Scientist: Which surface of this bacterial ester cyclase does our 71-residue minibinder cover?

The target: MTRGELNEIINNFFEAMNQYDVEKMGEFCTEDIVADEVAEPEPFSGVDAFKQAYSDLFQGYPNCTVKVEECSVDGSAVICQVRWRATNSGPFRGAEPTGKDVDLRIAYFFKLKDGKISRITEYYDVATLLVQQGQLEL

The starting binder: MKKKKKKSKKQRKKRRRIMRLLEINLEKLKEIIDELSTEYDSKQYKAFIEEMRADIEKIERILEKLEKEEE

The two are predicted to dock like this:
Amino acid sequence: MTRGELNEIINNFFEAMNQYDVEKMGEFCTEDIVADEVAEPEPFSGVDAFKQAYSDLFQGYPNCTVKVEECSVDGSAVICQVRWRATNSGPFRGAEPTGKDVDLRIAYFFKLKDGKISRITEYYDVATLLVQQGQLEL
Amino acid sequence: MKKKKKKSKKQRKKRRRIMRLLEINLEKLKEIIDELSTEYDSKQYKAFIEEMRADIEKIERILEKLEKEEE
């Protein structure tokens, strides 16, 4: 795949995220996509589980936005830095909403196979998130 | 010298959960830096690696503070 084709796939993925369209997000992924989130001890796999994870996120943060600040292509890998803004106004992963804003820089690491995302890793500073949510004081 | 009230059972459980999350975050951050340093052009990701190293230092300081409070 060309660098331009990789960039287009990833940009379309983030556009689907900004529309809260989990079905469309899943269309960019392999059936056996591996998702590795910084706040979870173990990665998980499967496009259905991936779509459910984002559905849960949009329930907890129904006004979230993602702004891509830069992406870099290295072979079949794409690494993006994004700005994620939201308010925790809904329940998320068994917790009551905090009502507090989130403003995070998130690194996304994508690996692609046959024109689809086969692995996604999300990194963000969990300490900053906890402070923003009133769960950690410094 | 400031007198501290003993933390409730609920507060201690929450703090231990937070410490566990930060420990996981730290471990994953070190793994990502290793991957970026060995599998990719580190020059291309230099600013990103530096940002992540600063996050490591920050998380380590927070963990030290929380460990002292656990006594």
């Amino acid at each position: 795949m060309t660098r331009g084709e990789l960039n287009e796939i990833i940009n379309n993925f983030f556009e689907a995220m900004n529309q809260y369209d989990v079905e469309k997000m899943g269309e960019f992924c392999t059936e056996d996509i591996v998702a590795d989130e910084v706040a979870e001890p173990e990665p998980f796999s499967g496009v259905d589980a991936f779509k459910q994870a984002y559905s849960d996120l949009f329930q907890g943060y129904p006004n979230c936005t993602v702004k891509v600040e830069e992406c870099s292509v290295d072979g079949s890998a794409v690494i993006c830095q994004v700005r994620w803004r939201a308010t925790n106004s809904g329940p998320f992963r068994g917790a009551e909403p905090t009502g507090k804003d989130v403003d995070l820089r998130i690194a996304y690491f994508f690996k692609l196979k046959d024109g689809k995302i086969s692995r996604i890793t999300e990194y963000y500073d969990v300490a900053t998130l906890l402070v923003q949510q009133g769960q950690l004081e410094l | 010298m400031k007198k501290k009230k003993k933390k409730s059972k609920k507060q201690r459980k929450k703090r231990r959960r937070i410490m566990r999350l930060l420990e996981i975050n730290l471990e994953k951050l070190k793994e990502i830096i290793d991957e970026l340093s060995t599998e990719y052009d580190s020059k291309q990701y230099k600013a990103f690696i530096e940002e992540m190293r600063a996050d490591i230092e920050k998380i380590e300081r927070i963990l030290e503070k929380l460990e002292k409070e656990e006594e």

Colleague: Its two helices cover a sheet bearing target Ile79, Phe109 and Tyr123, plus neighboring loops and a short helix. Charged target residues, including Asp36, Arg105 and Asp125, border that hydrophobic patch. All structures and outcomes here are computed, not measured.

Scientist: Binder Lys14 rests against target Gln135. Should the K14Y candidate bind worse than the start?

Colleague: No, it is predicted to bind about equally, so the start remains our baseline. Tyrosine adds a hydrogen bond to Gln135's backbone, perhaps too exposed to matter.

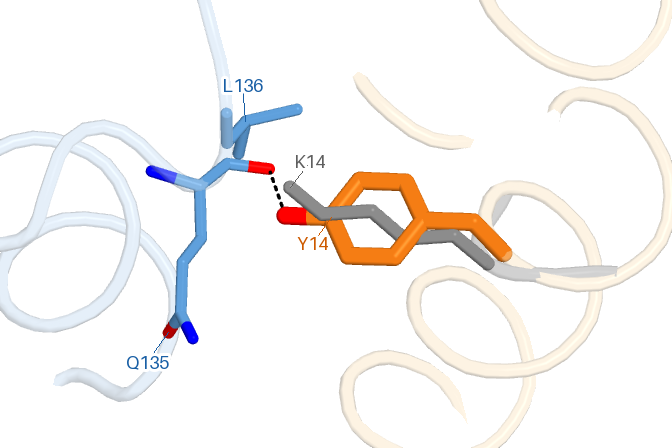
K14Y beside target Gln135 and Leu136, with the old side chain gray, the new orange and target residues blue. Only one of the repeated predictions is pictured each time, with dashes for its possible hydrogen bonds; the discussion ignores those that don't recur across predictions.

Scientist: Binder Gln44, in helix 2, grazes target Ser72, Val73 and Asp74. Should I prioritize Q44L?

Colleague: Yes, predicted binding rises greatly, making this the baseline. Leucine settles against target Ser72 and Ile79, probably extending the hydrophobic interface.

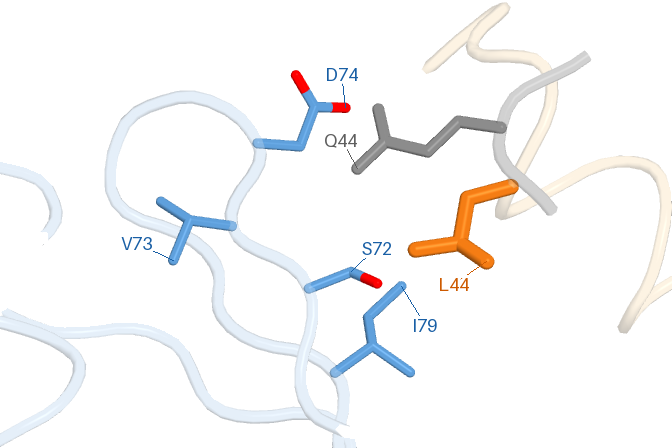
Q44L with target Ser72, Val73, Asp74 and Ile79.

Scientist: Binder Glu51 forms a salt bridge with target Arg105 and touches Tyr123. Before I order E51D, does it hurt?

Colleague: Yes, modelled binding suffers badly. Aspartate keeps the bridge but loses Tyr123; its shorter reach and lower helix propensity may both matter.

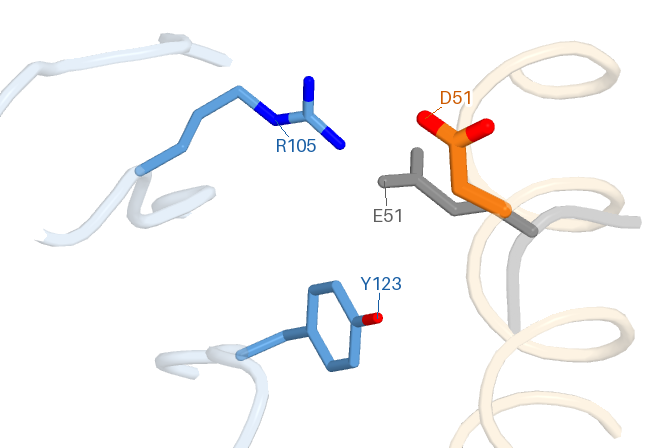
E51D with target Arg105 and Tyr123.

Scientist: What would E51P, replacing that same bridging glutamate, do to complex formation?

Colleague: It is predicted to be strongly disfavored. Proline hardly reaches target Arg105 and probably distorts helix 2.

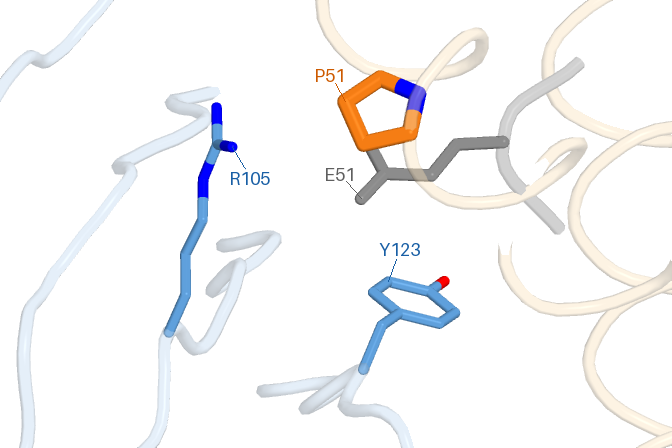
E51P with target Arg105 and Tyr123.

Scientist: Binder Arg17 hydrogen-bonds to target Gln135, Asn25 bonds to target Val38's backbone and touches Val126, and Lys65 grazes target Leu138. How does R17Q with N25M and K65W rank?

Colleague: The baseline should bind far more strongly. Glutamine loses steady contact, methionine trades the backbone bond for packing, and tryptophan only skims the target's tail. Lost hydrogen bonds may be responsible, but no mutation is isolated.

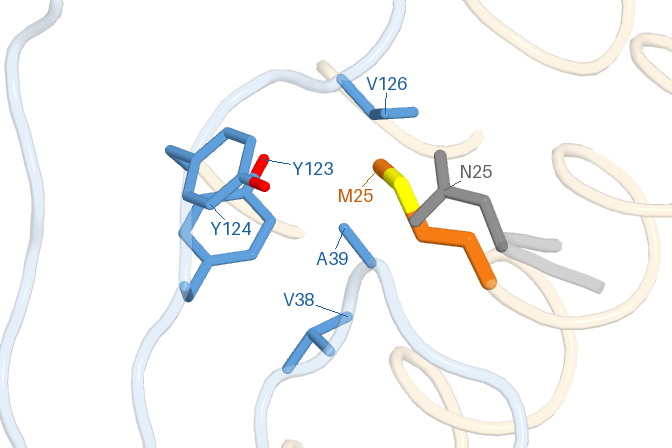
N25M with target Val38, Tyr123 and Val126.

Scientist: Binder Leu21 just brushes target Leu130. Should L21T bind worse?

Colleague: Yes, it is predicted to be worse. Threonine makes no lasting contact, and its polar, beta-branched side chain may suit helix 1 less well.

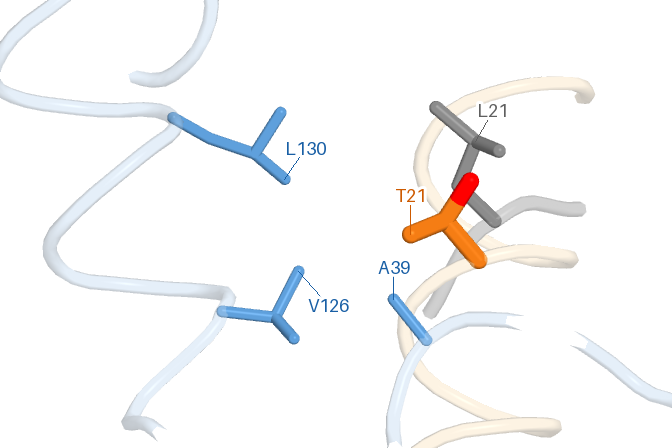
L21T with target Ala39, Val126 and Leu130.

Scientist: Binder Lys58 pairs with target Asp125. Does K58W deserve priority?

Colleague: No, predicted binding falls sharply. Tryptophan leans on target Leu138 instead, apparently a poor exchange for the salt bridge.

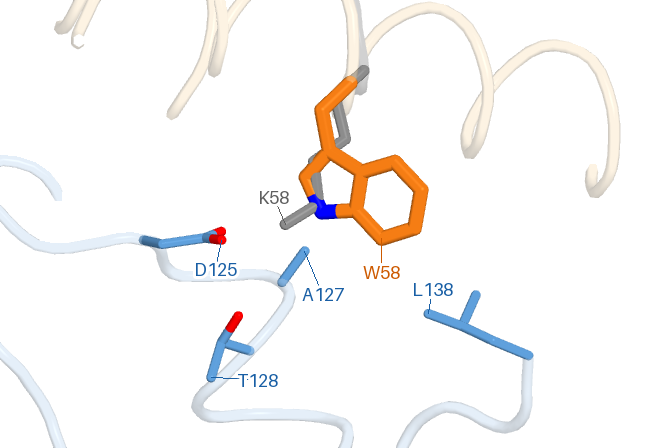
K58W with target Asp125 and Leu138.

Scientist: Binder Phe48 sits against target Ile79, Gln81, Ala107 and Phe109. Does F48Y hurt?

Colleague: No, it is predicted to help, and joins the baseline. Tyrosine keeps the hydrophobic contacts and hydrogen-bonds to Gln81, probably satisfying a polar group beside the patch.

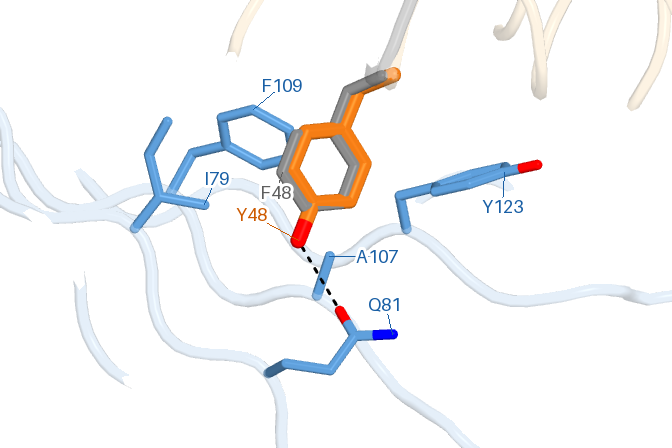
F48Y with target Ile79, Gln81, Ala107 and Phe109.

Scientist: Binder Lys28 bridges to target Asp36 and bonds to Pro41's backbone. Binder Leu36 touches target Phe109, and binder Asp55 bonds to target Tyr123 near Asp125. What do you predict for K28R, L36F and D55N together?

Colleague: Complex formation is predicted to be favored, and all three enter the baseline. Arginine keeps the bridge and bonds to target Glu40's backbone, phenylalanine also reaches target Thr121, and asparagine hydrogen-bonds to Asp125. Removing repulsion between two aspartates plausibly helps, though the credit cannot be divided.

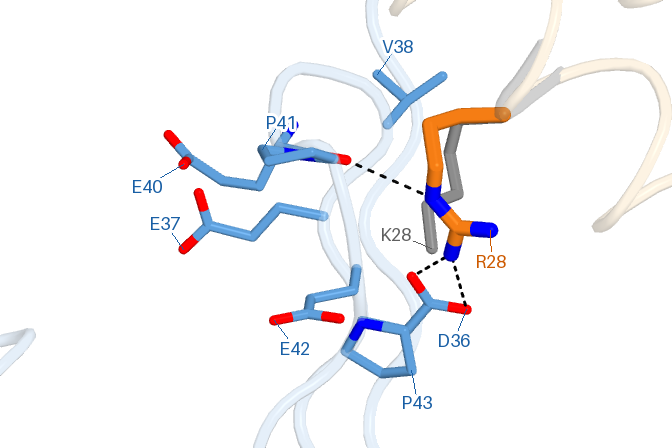
K28R with target Asp36, Glu40 and Pro41.

Scientist: Binder Ile24 touches target Pro41, Tyr45 covers target Ala77, Ile79 and Phe109, and Asn55 bonds to target Asp125. Which is stronger, the baseline or I24N with Y45L and N55L?

Colleague: The baseline, by a wide predicted margin. The candidate cannot be placed reliably, so its contacts are unknown. It may sacrifice both packing and polar pairing.

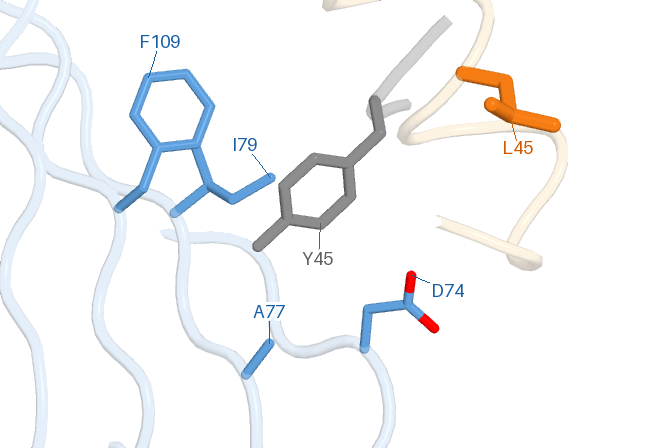
Y45L laid onto the earlier design's pose, with target Ala77, Ile79 and Phe109.

Scientist: Binder Ile32 contacts target Val38 and Thr121. Should I32T bind worse?

Colleague: No, expect about the same; the baseline stays. Threonine retains only Val38, suggesting the Thr121 contact adds little.

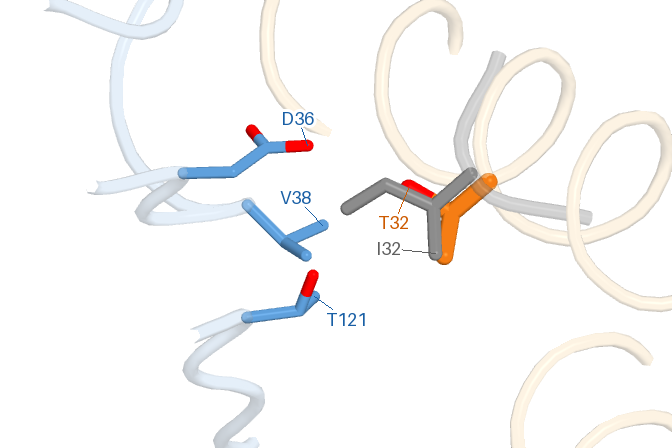
I32T with target Asp36, Val38 and Thr121.

Scientist: Binder Lys14 now bonds to target Gly134's backbone and touches Gln135. Should I prioritize K14L?

Colleague: There is no particular reason to, as predicted binding is unchanged. Leucine merely grazes Gln135, so this edge seems tolerant.

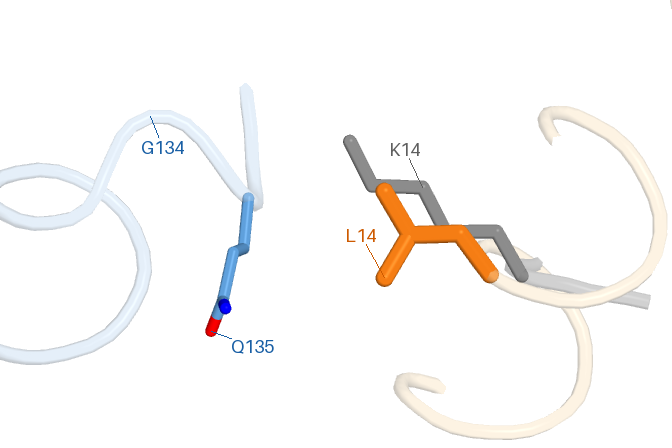
K14L with target Gly134 and Gln135.

Scientist: Binder Asn25 bonds to target Val38's backbone, Leu44 touches target Ile79, and Glu51 pairs with target Arg105. Does combining N25L, L44N and E51W hurt?

Colleague: Yes, computed binding suffers greatly. Leucine and tryptophan still touch those partners but lose the polar bonds, while asparagine leaves Ile79. Any of these losses could contribute.

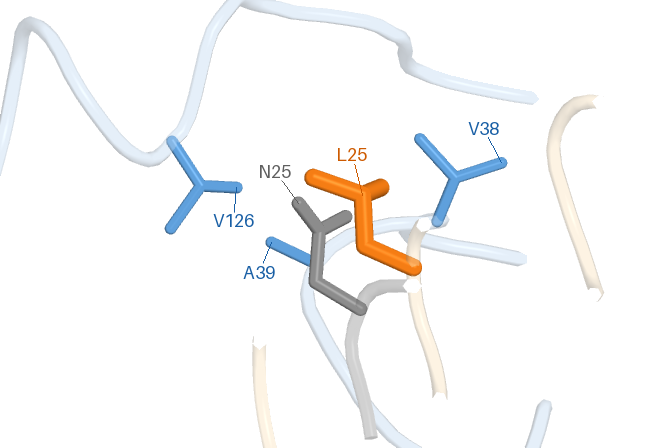
N25L with target Val38, Ala39 and Val126.

Scientist: Binder Leu21 brushes target Leu130, loop residue Tyr40 rests on target Lys111, and Glu51 holds target Arg105. How would L21M, Y40R and E51K affect the complex?

Colleague: They are predicted to leave its formation unaffected, so the baseline stands. Methionine grazes target Leu130, arginine Asp74 and lysine Tyr123. The contacts don't explain why losing the bridge is tolerated. Perhaps a long, flexible, helix-friendly residue suffices at 51, or the other mutations compensate.

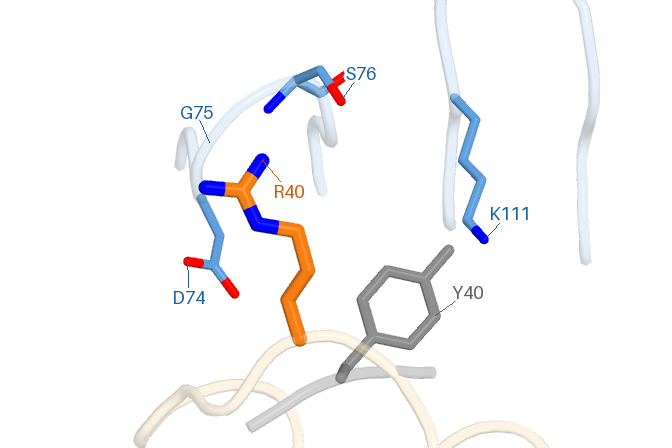
Y40R with target Asp74 and Lys111.

Scientist: Binder Arg28 engages target Asp36, Glu40 and Pro41, Tyr48 lies on the sheet bonded to target Gln81, and Ile62 touches target Leu136 and Leu138. Rank R28I with Y48L and I62V against the baseline.

Colleague: The baseline is predicted to bind far more strongly. Isoleucine touches only target Val38, leucine loses target Ile79 and Gln81, and valine keeps both partners. That suggests trouble at 28 or 48, without isolating either.

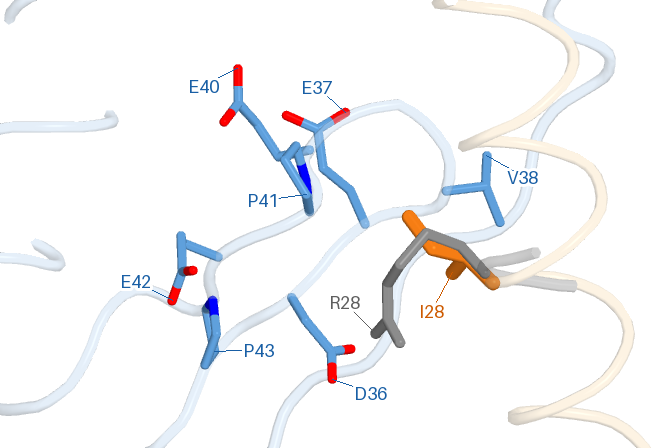
R28I with target Asp36, Val38, Glu40 and Pro41.

Scientist: Binder Asn55 hydrogen-bonds to target Asp125. Should N55V alone bind worse?

Colleague: Yes, far worse in the prediction, with no dependable bound arrangement. Valine cannot supply that bond and would probably put a nonpolar group against the charge.

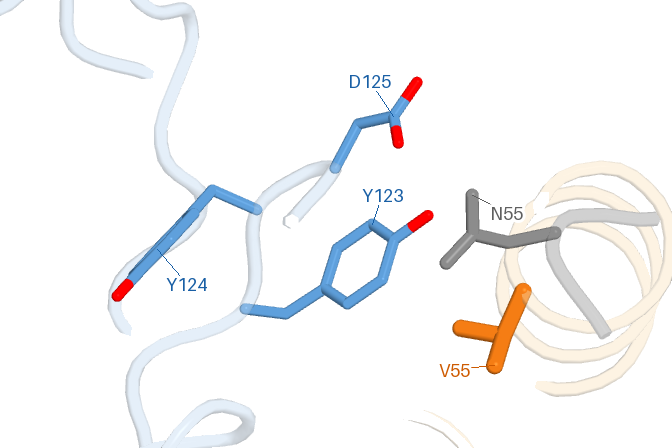
N55V laid onto the earlier design's pose, with target Tyr123, Tyr124 and Asp125.

Scientist: Binder Lys13 has no lasting target contact. Is K13E worth prioritizing?

Colleague: Not particularly; modelled binding is unchanged. Glutamate also finds no partner, which probably explains why the charge reversal is tolerated.

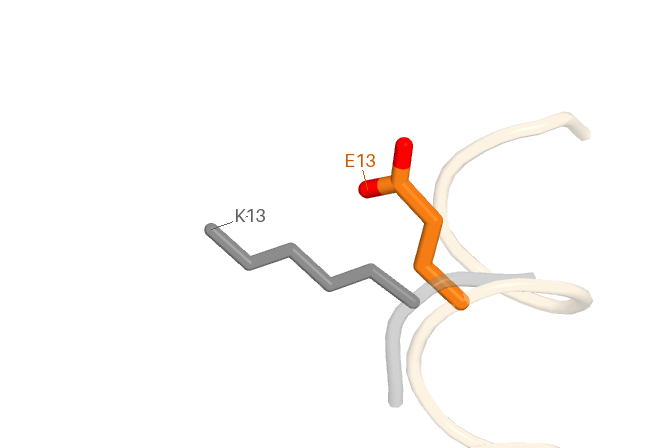
K13E, with no target residue close enough to draw.

Scientist: Which design comes out best overall?

Colleague: The one carrying K28R, L36F, Q44L, F48Y and D55N. It is predicted to bind far better than the start, with a confidently modelled interface.

Its sequence: MKKKKKKSKKQRKKRRRIMRLLEINLERLKEIIDEFSTEYDSKLYKAYIEEMRANIEKIERILEKLEKEEE

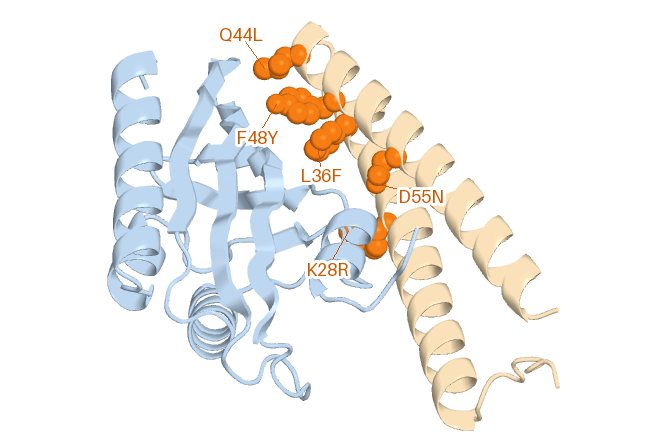
The final complex, with the target pale blue, the binder pale orange and side chains changed from the start as orange spheres.

Scientist: So what does this target want from a binder?

Colleague: The predictions favor hydrophobic coverage of the sheet. The clearest evidence is for binder Leu44 against target Ile79, and binder Tyr48, which combines packing with a bond to target Gln81. Binder Phe36, Tyr45 and Met52 surround target Phe109, though their individual contributions are unresolved.

Around that core, they favor matched polar groups: binder Asn55 and Lys58 facing target Asp125 and, judging from combined mutations only, binder Arg28 at target Asp36 and binder Asn25 at target Val38's backbone. Glutamate suits binder position 51, although its charge may be dispensable. Positions 13, 14 and 32 tolerate the substitutions tried.

The predictions argue against hydrophobic replacements facing target Asp125, aspartate or proline at binder position 51, and threonine at 21, even though the leucine there hardly meets the target.